Designing a nanobody against a LuxR-type helix-turn-helix protein

The surface this nanobody covers is made of a loop and helix near the target's N-terminus and a helix farther along the chain, with hydrophobic side chains flanked by charged ones. The target is an HTH LuxR-type domain-containing protein from a Poribacteria bacterium. All structures and binding effects here are computed, not measured.

Target sequence: MPKRVSAKQLLTACRMSFDGKSNREIANALDFSETTVSNWRKLDIWQEFEAELIDAYKQKVLNLESVTPS

Starting nanobody: QVQLQESGGGLVQAGGSLRLTCALSERDEDLDVLGWFRQPPGKEREFVASLYWTTLITHYTDSVKGRFTISRDNAENTLYLQMNSLKTEDTAVYYCAATASINFRDPGEIDYWGQGTQVTVSS

Modelled complex:
Amino acid sequence: MPKRVSAKQLLTACRMSFDGKSNREIANALDFSETTVSNWRKLDIWQEFEAELIDAYKQKVLNLESVTPS
Amino acid sequence: QVQLQESGGGLVQAGGSLRLTCALSERDEDLDVLGWFRQPPGKEREFVASLYWTTLITHYTDSVKGRFTISRDNAENTLYLQMNSLKTEDTAVYYCAATASINFRDPGEIDYWGQGTQVTVSS
Repeated sequence: MPKRVSAKQLLTACRMSFDGKSNREIANALDFSETTVSNWRKLDIWQEFEAELIDAYKQKVLNLESVTPS
Repeated sequence: QVQLQESGGGLVQAGGSLRLTCALSERDEDLDVLGWFRQPPGKEREFVASLYWTTLITHYTDSVKGRFTISRDNAENTLYLQMNSLKTEDTAVYYCAATASINFRDPGEIDYWGQGTQVTVSS
């Protein structure tokens, strides 16, 4: 019976998903079941992590479009 | 072993401000959730605020929203709690805490505690 959910592993899984990895790929990489990964996606904190990753990606794209001569 | 040392507590009038500091002896990358609890006189320790170190996602108990701000300085291995518009009911011993768990609000999920710093808000 799982006692607690690791914040680091959850964030790692969320980053892999954001990068296009499947639940199977994530489960294999982190040594969990696909069911565990599917349940993680349902957590409110997972959705908060996704939102932060999206925001960080948007900032990276905006910075790349801004050219500063040196 | 990481050690957490709080400072910045003291006596302040209602409506005033204090900034608590929690110095981490080292960064443990597995301890990604850090924050603050408080223990008011005669009450149990209660959640105040938390911060995910890597993403900067923050959460607050309802009674402090808009008045308290949790933050960190990665270069200094330091966590802060800026407390504004202080009320007498904010009087408590404030504890810095760290955990690997997403369940920071549960004191039983906390891996490390600081020693506490007293905050007293007088009317």

Residues are numbered sequentially along each chain, not by an antibody scheme. The target offers basic R4 and K8, nonpolar V5, A7, L10, L11, I45 and F49, and acidic E48, E52 and D55. Each trial substitutes residues in the nanobody's binding loops (CDR1 to CDR3) and is compared with the best design so far.

1. Would you keep a variant with A100F and D111E in CDR3, or drop it? Drop it; predicted binding suffers badly. A100 makes a backbone hydrogen bond with target A7, and D111 a salt bridge with target R4. The variant has no reliable pose, and either the bulky ring or the longer acid could be responsible.

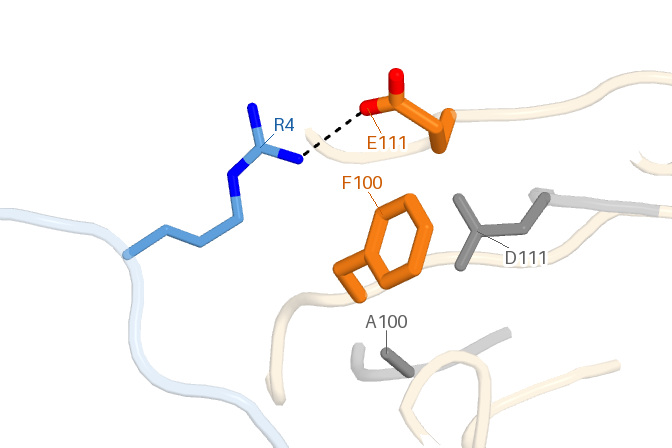
A100F and D111E near target R4, with old side chains in gray, new ones in orange and target residues in blue. The close-ups each come from a single predicted structure, whose polar contacts are dashed; only those that persist from model to model count as bonds in the text.

2. Does Y52Q in CDR2 reduce predicted affinity? Yes, sharply. The tyrosine rests against target A7, I45 and F49, while the glutamine variant finds no convincing placement. A flexible, polar amide is probably a poor match for this hydrophobic patch.

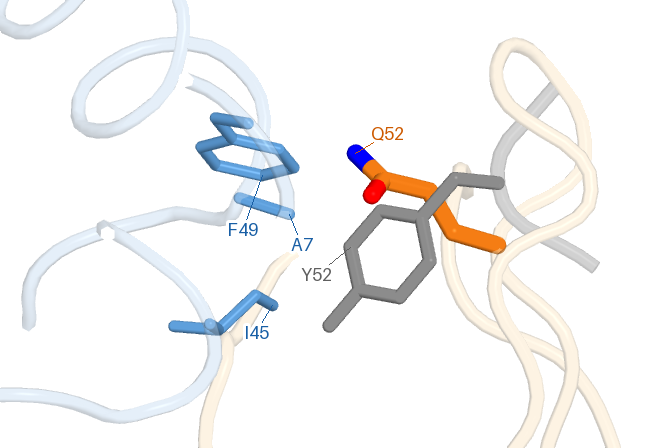
Y52Q with target A7, I45 and F49.

3. Is S101T in CDR3 a gain-of-affinity substitution? No, modelled affinity falls steeply. S101 lies against target R4, between binder residues that hydrogen-bond to the target's backbone. Threonine leaves the pose uncertain, suggesting little room for even an extra methyl group.

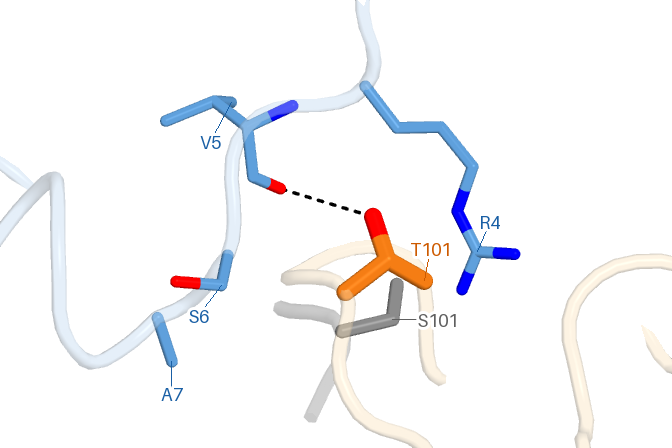
S101T with target R4, V5, S6 and A7.

4. Say we engineer I102M into CDR3: gain, loss or no real change? A large predicted loss. I102 hydrogen-bonds backbone to backbone with target V5 and nestles among V5, A7, L10 and I45. Methionine is also hydrophobic but gives no dependable pose, so isoleucine's branched shape may matter.

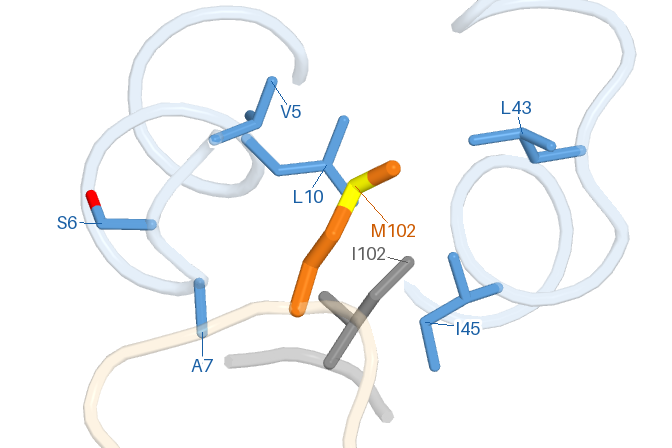
I102M among target V5, A7, L10 and I45.

5. Would S101V with D111N hurt how the binder sticks? Yes, it's predicted to hurt a lot. Both original residues touch target R4, and the variant cannot be placed reliably. Valine adds bulk and asparagine removes a charge, but their effects can't be separated.

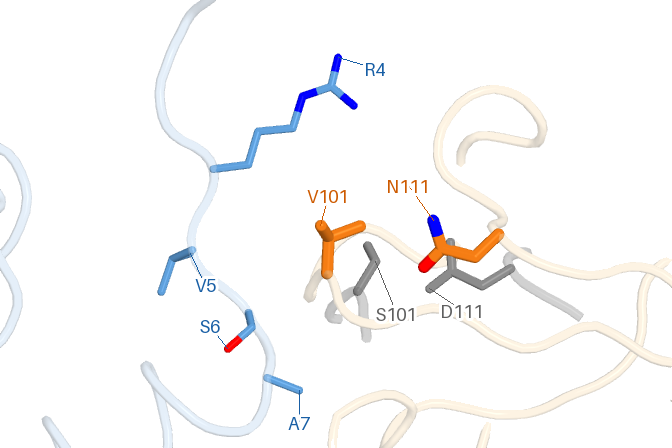
S101V and D111N with target R4, V5, S6 and A7.

6. Would you keep S101M or drop it? Drop it; computed binding is far weaker, with no settled pose. Unbranched methionine fails as threonine does, so the space beside target R4 seems to suit something as small as serine.

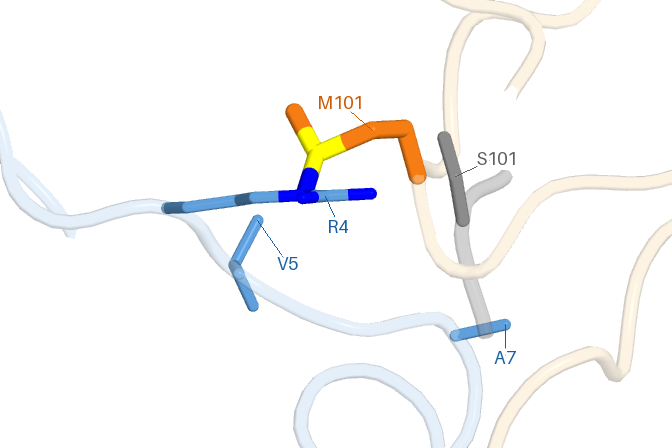
S101M with target R4, V5 and A7.

7. Does D111S reduce predicted affinity? Yes, greatly. Neutral serine cannot replace aspartate's salt bridge to target R4, and no clear binding arrangement emerges. As a lone substitution, it suggests that this charge pair helps anchor CDR3.

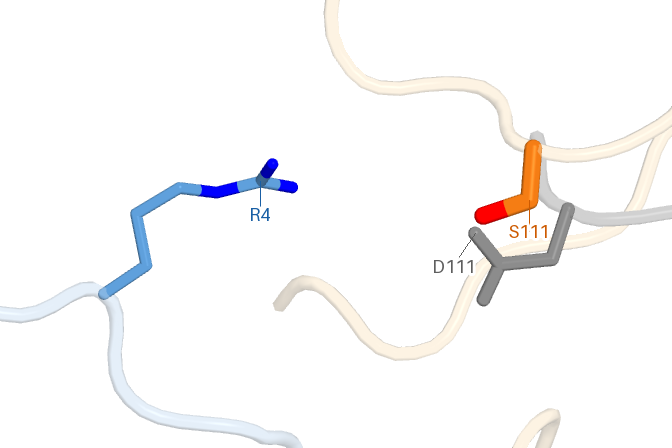
D111S beside target R4.

8. Do I57A and H59F in CDR2 add up to a gain in affinity? No, the predicted loss is large. I57 covers target E48, F49 and E52, and H59 hydrogen-bonds to E48. Alanine offers less surface and phenylalanine cannot make that bond; either could explain the unresolved pose.

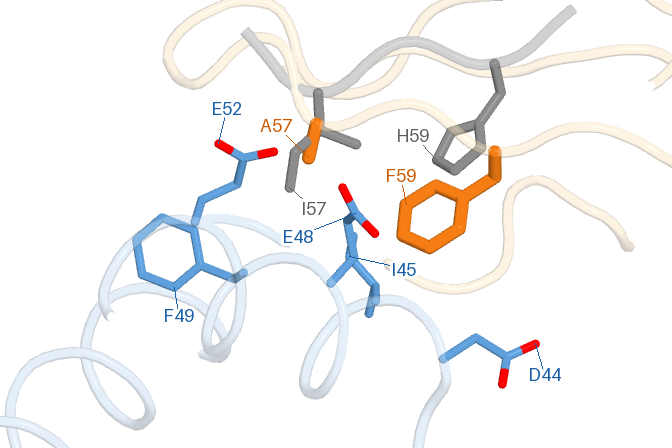
I57A and H59F with target I45, E48, F49 and E52.

9. Say we put I102N into the binder: gain, loss or neither? A heavy loss is expected, and the model settles on no pose. Asparagine brings a polar amide to the spot among target V5, A7, L10 and I45, where it likely lacks hydrogen-bond partners.

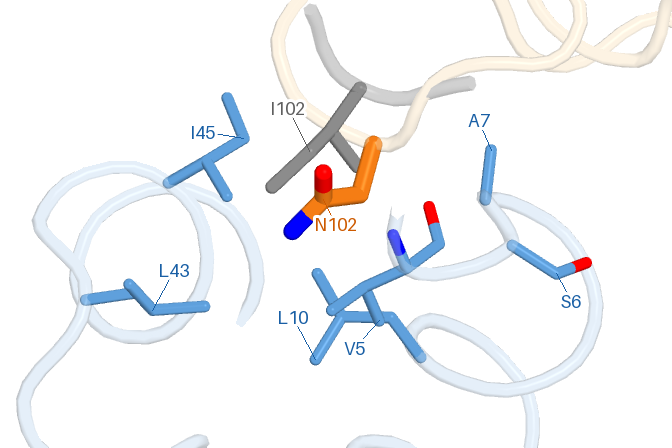
I102N among target V5, A7, L10 and I45.

10. Would E29V in CDR1 with I57L in CDR2 hurt binding? Yes, severely, by prediction. E29 only grazes target K8, while I57 sits on E48, F49 and E52. The lost charge or the altered branching could matter, but without a trustworthy pose the contacts can't say.

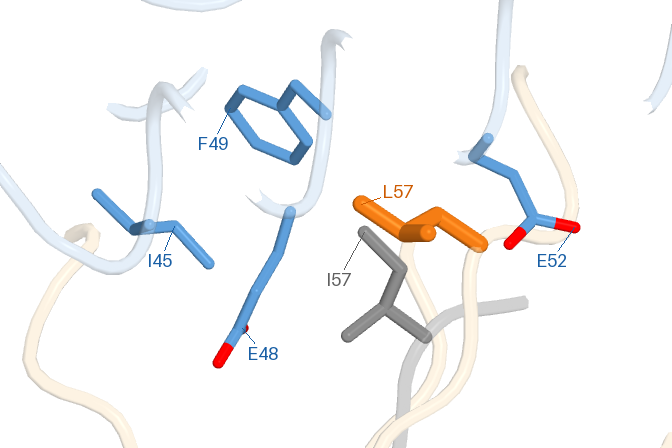
I57L with target I45, E48, F49 and E52.

11. Would you keep a variant with Y52F and L56R in CDR2, or drop it? Keep it; predicted binding improves, and both substitutions carry forward. F52 retains tyrosine's contacts with target A7, I45 and F49, so the hydroxyl looks dispensable. Neither leucine nor arginine at position 56 holds a steady contact, and binder D30 loses its salt bridge to target K8. The contacts don't explain the gain, and neither substitution can claim it alone.

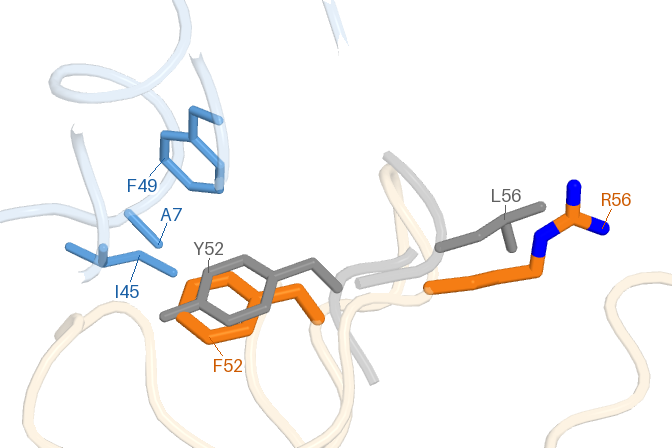
Y52F and L56R with target A7, I45 and F49.

12. Does D111G reduce predicted affinity? Yes, by a wide margin. Glycine gives up the salt bridge to target R4, and binder E109 forms one instead. Yet S101 leaves R4, and I102 loses its backbone bond and packing with target V5. Aspartate apparently helps hold this whole stretch in place.

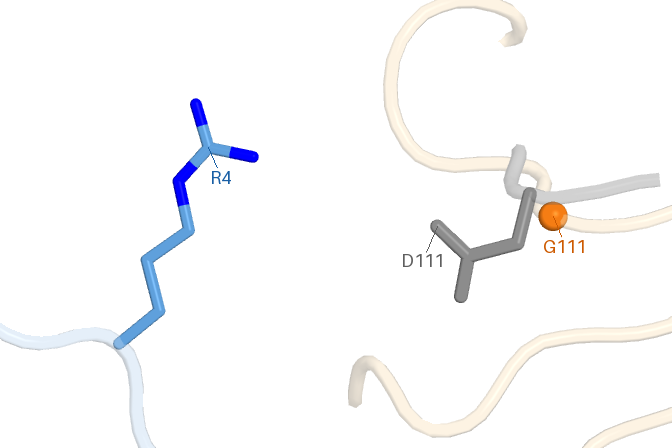
D111G beside target R4.

13. Is D32E in CDR1 a gain-of-affinity substitution? Yes, modelled affinity improves, and it joins the best design so far. Aspartate leans on target K8, whereas the longer glutamate reaches A7 and L11. Binder D30 regains its salt bridge with K8, though F52 slips off A7. The extra methylene may supply packing while freeing K8 for D30.

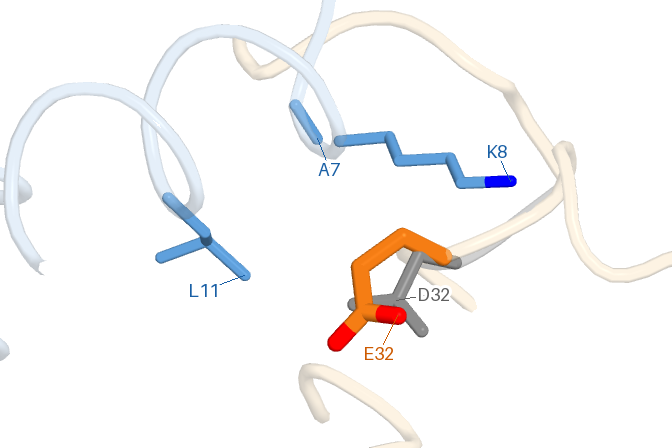
D32E with target A7, K8 and L11.

14. Say we combine F52L with D111N: gain, loss or no real change? A predicted loss. L52 keeps phenylalanine's contact with target I45 and adds L11, but binder I57 leaves I45. N111 lets go of target R4, which pairs with E109, while S101 loses R4 and I102 loses its backbone bond to V5. The echo of D111G points toward the missing charge, without clearing leucine.

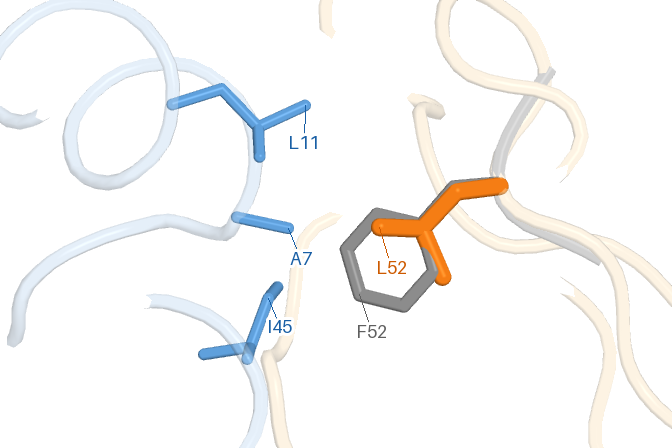
F52L with target A7, L11 and I45.

15. Would D30Q in CDR1 with I57H in CDR2 hurt binding? Yes, it's predicted to hurt. Neutral Q30 merely brushes target K8, where aspartate makes a salt bridge. H57 keeps isoleucine's contacts with target E48, F49 and E52 but misses I45. Either loss could contribute.

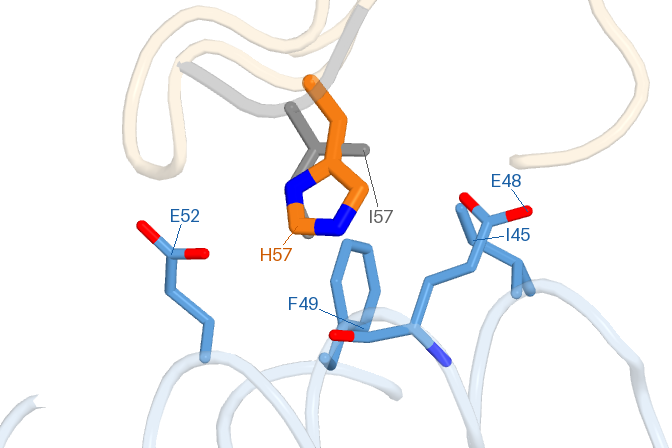
I57H with target I45, E48, F49 and E52.

16. Would you keep V33W in CDR1 or drop it? Drop it; computed binding suffers. Valine hardly reaches target A7, while tryptophan presses on I45. Binder F52 shifts from I45 to A7 and L11, and E32 from L11 to K8. The large ring seems to displace well-placed neighbours.

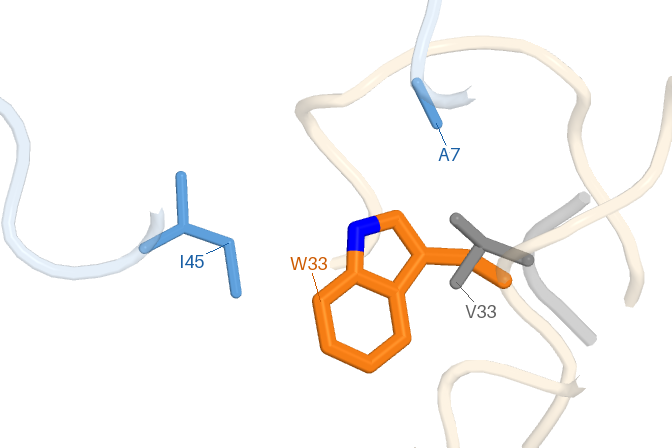
V33W with target A7 and I45.

17. Does T54S in CDR2 reduce predicted affinity? No, it raises it, and the substitution stays. Both residues only skim target L11, so the benefit is probably indirect. Binder F52 gains contact with L11, and R56 takes over from I57 against target E52, adding a hydrogen bond involving the backbone. Losing a methyl group may let the loop settle differently.

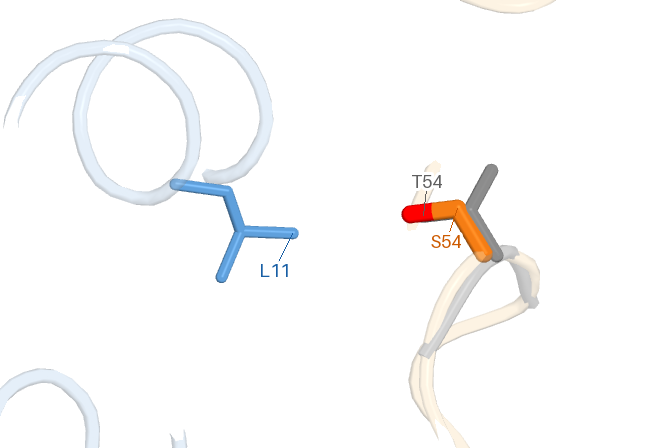
T54S beside target L11.

The best design overall carries D32E, Y52F, T54S and L56R. It is predicted to bind far better than the start, with a confidently modelled interface in which R56 also forms a salt bridge with target D55.

Final nanobody: QVQLQESGGGLVQAGGSLRLTCALSERDEDLEVLGWFRQPPGKEREFVASLFWSTRITHYTDSVKGRFTISRDNAENTLYLQMNSLKTEDTAVYYCAATASINFRDPGEIDYWGQGTQVTVSS

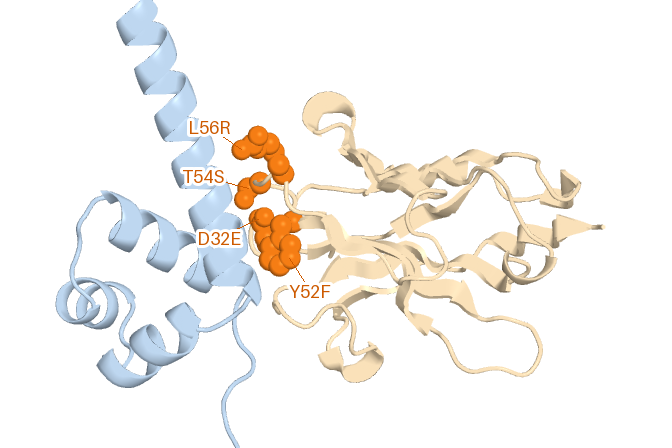
The final complex, with the target in pale blue, the binder in pale orange and side chains that differ from the start as orange spheres.

So what does this target want? The predictions favor leaving CDR3 intact: A100 and I102 bonded to the backbone of target A7 and V5, a small serine at 101, isoleucine filling the hydrophobic site at 102, and aspartate at 111 paired with target R4.

In CDR2 they favor an aromatic ring at 52 over target A7, L11 and I45, with serine at 54 and T55 against L11 and F49. R56, I57 and H59 meet the target's later helix, and D30 meets its K8, though these positions are only tested in pairs. Glutamate at 32 is preferred for its reach to A7 and L11.

The changes to avoid, by these predictions, are added bulk at 33 or 101, a polar amide at 52 or 102, methionine at 102, and loss of the charge at 111.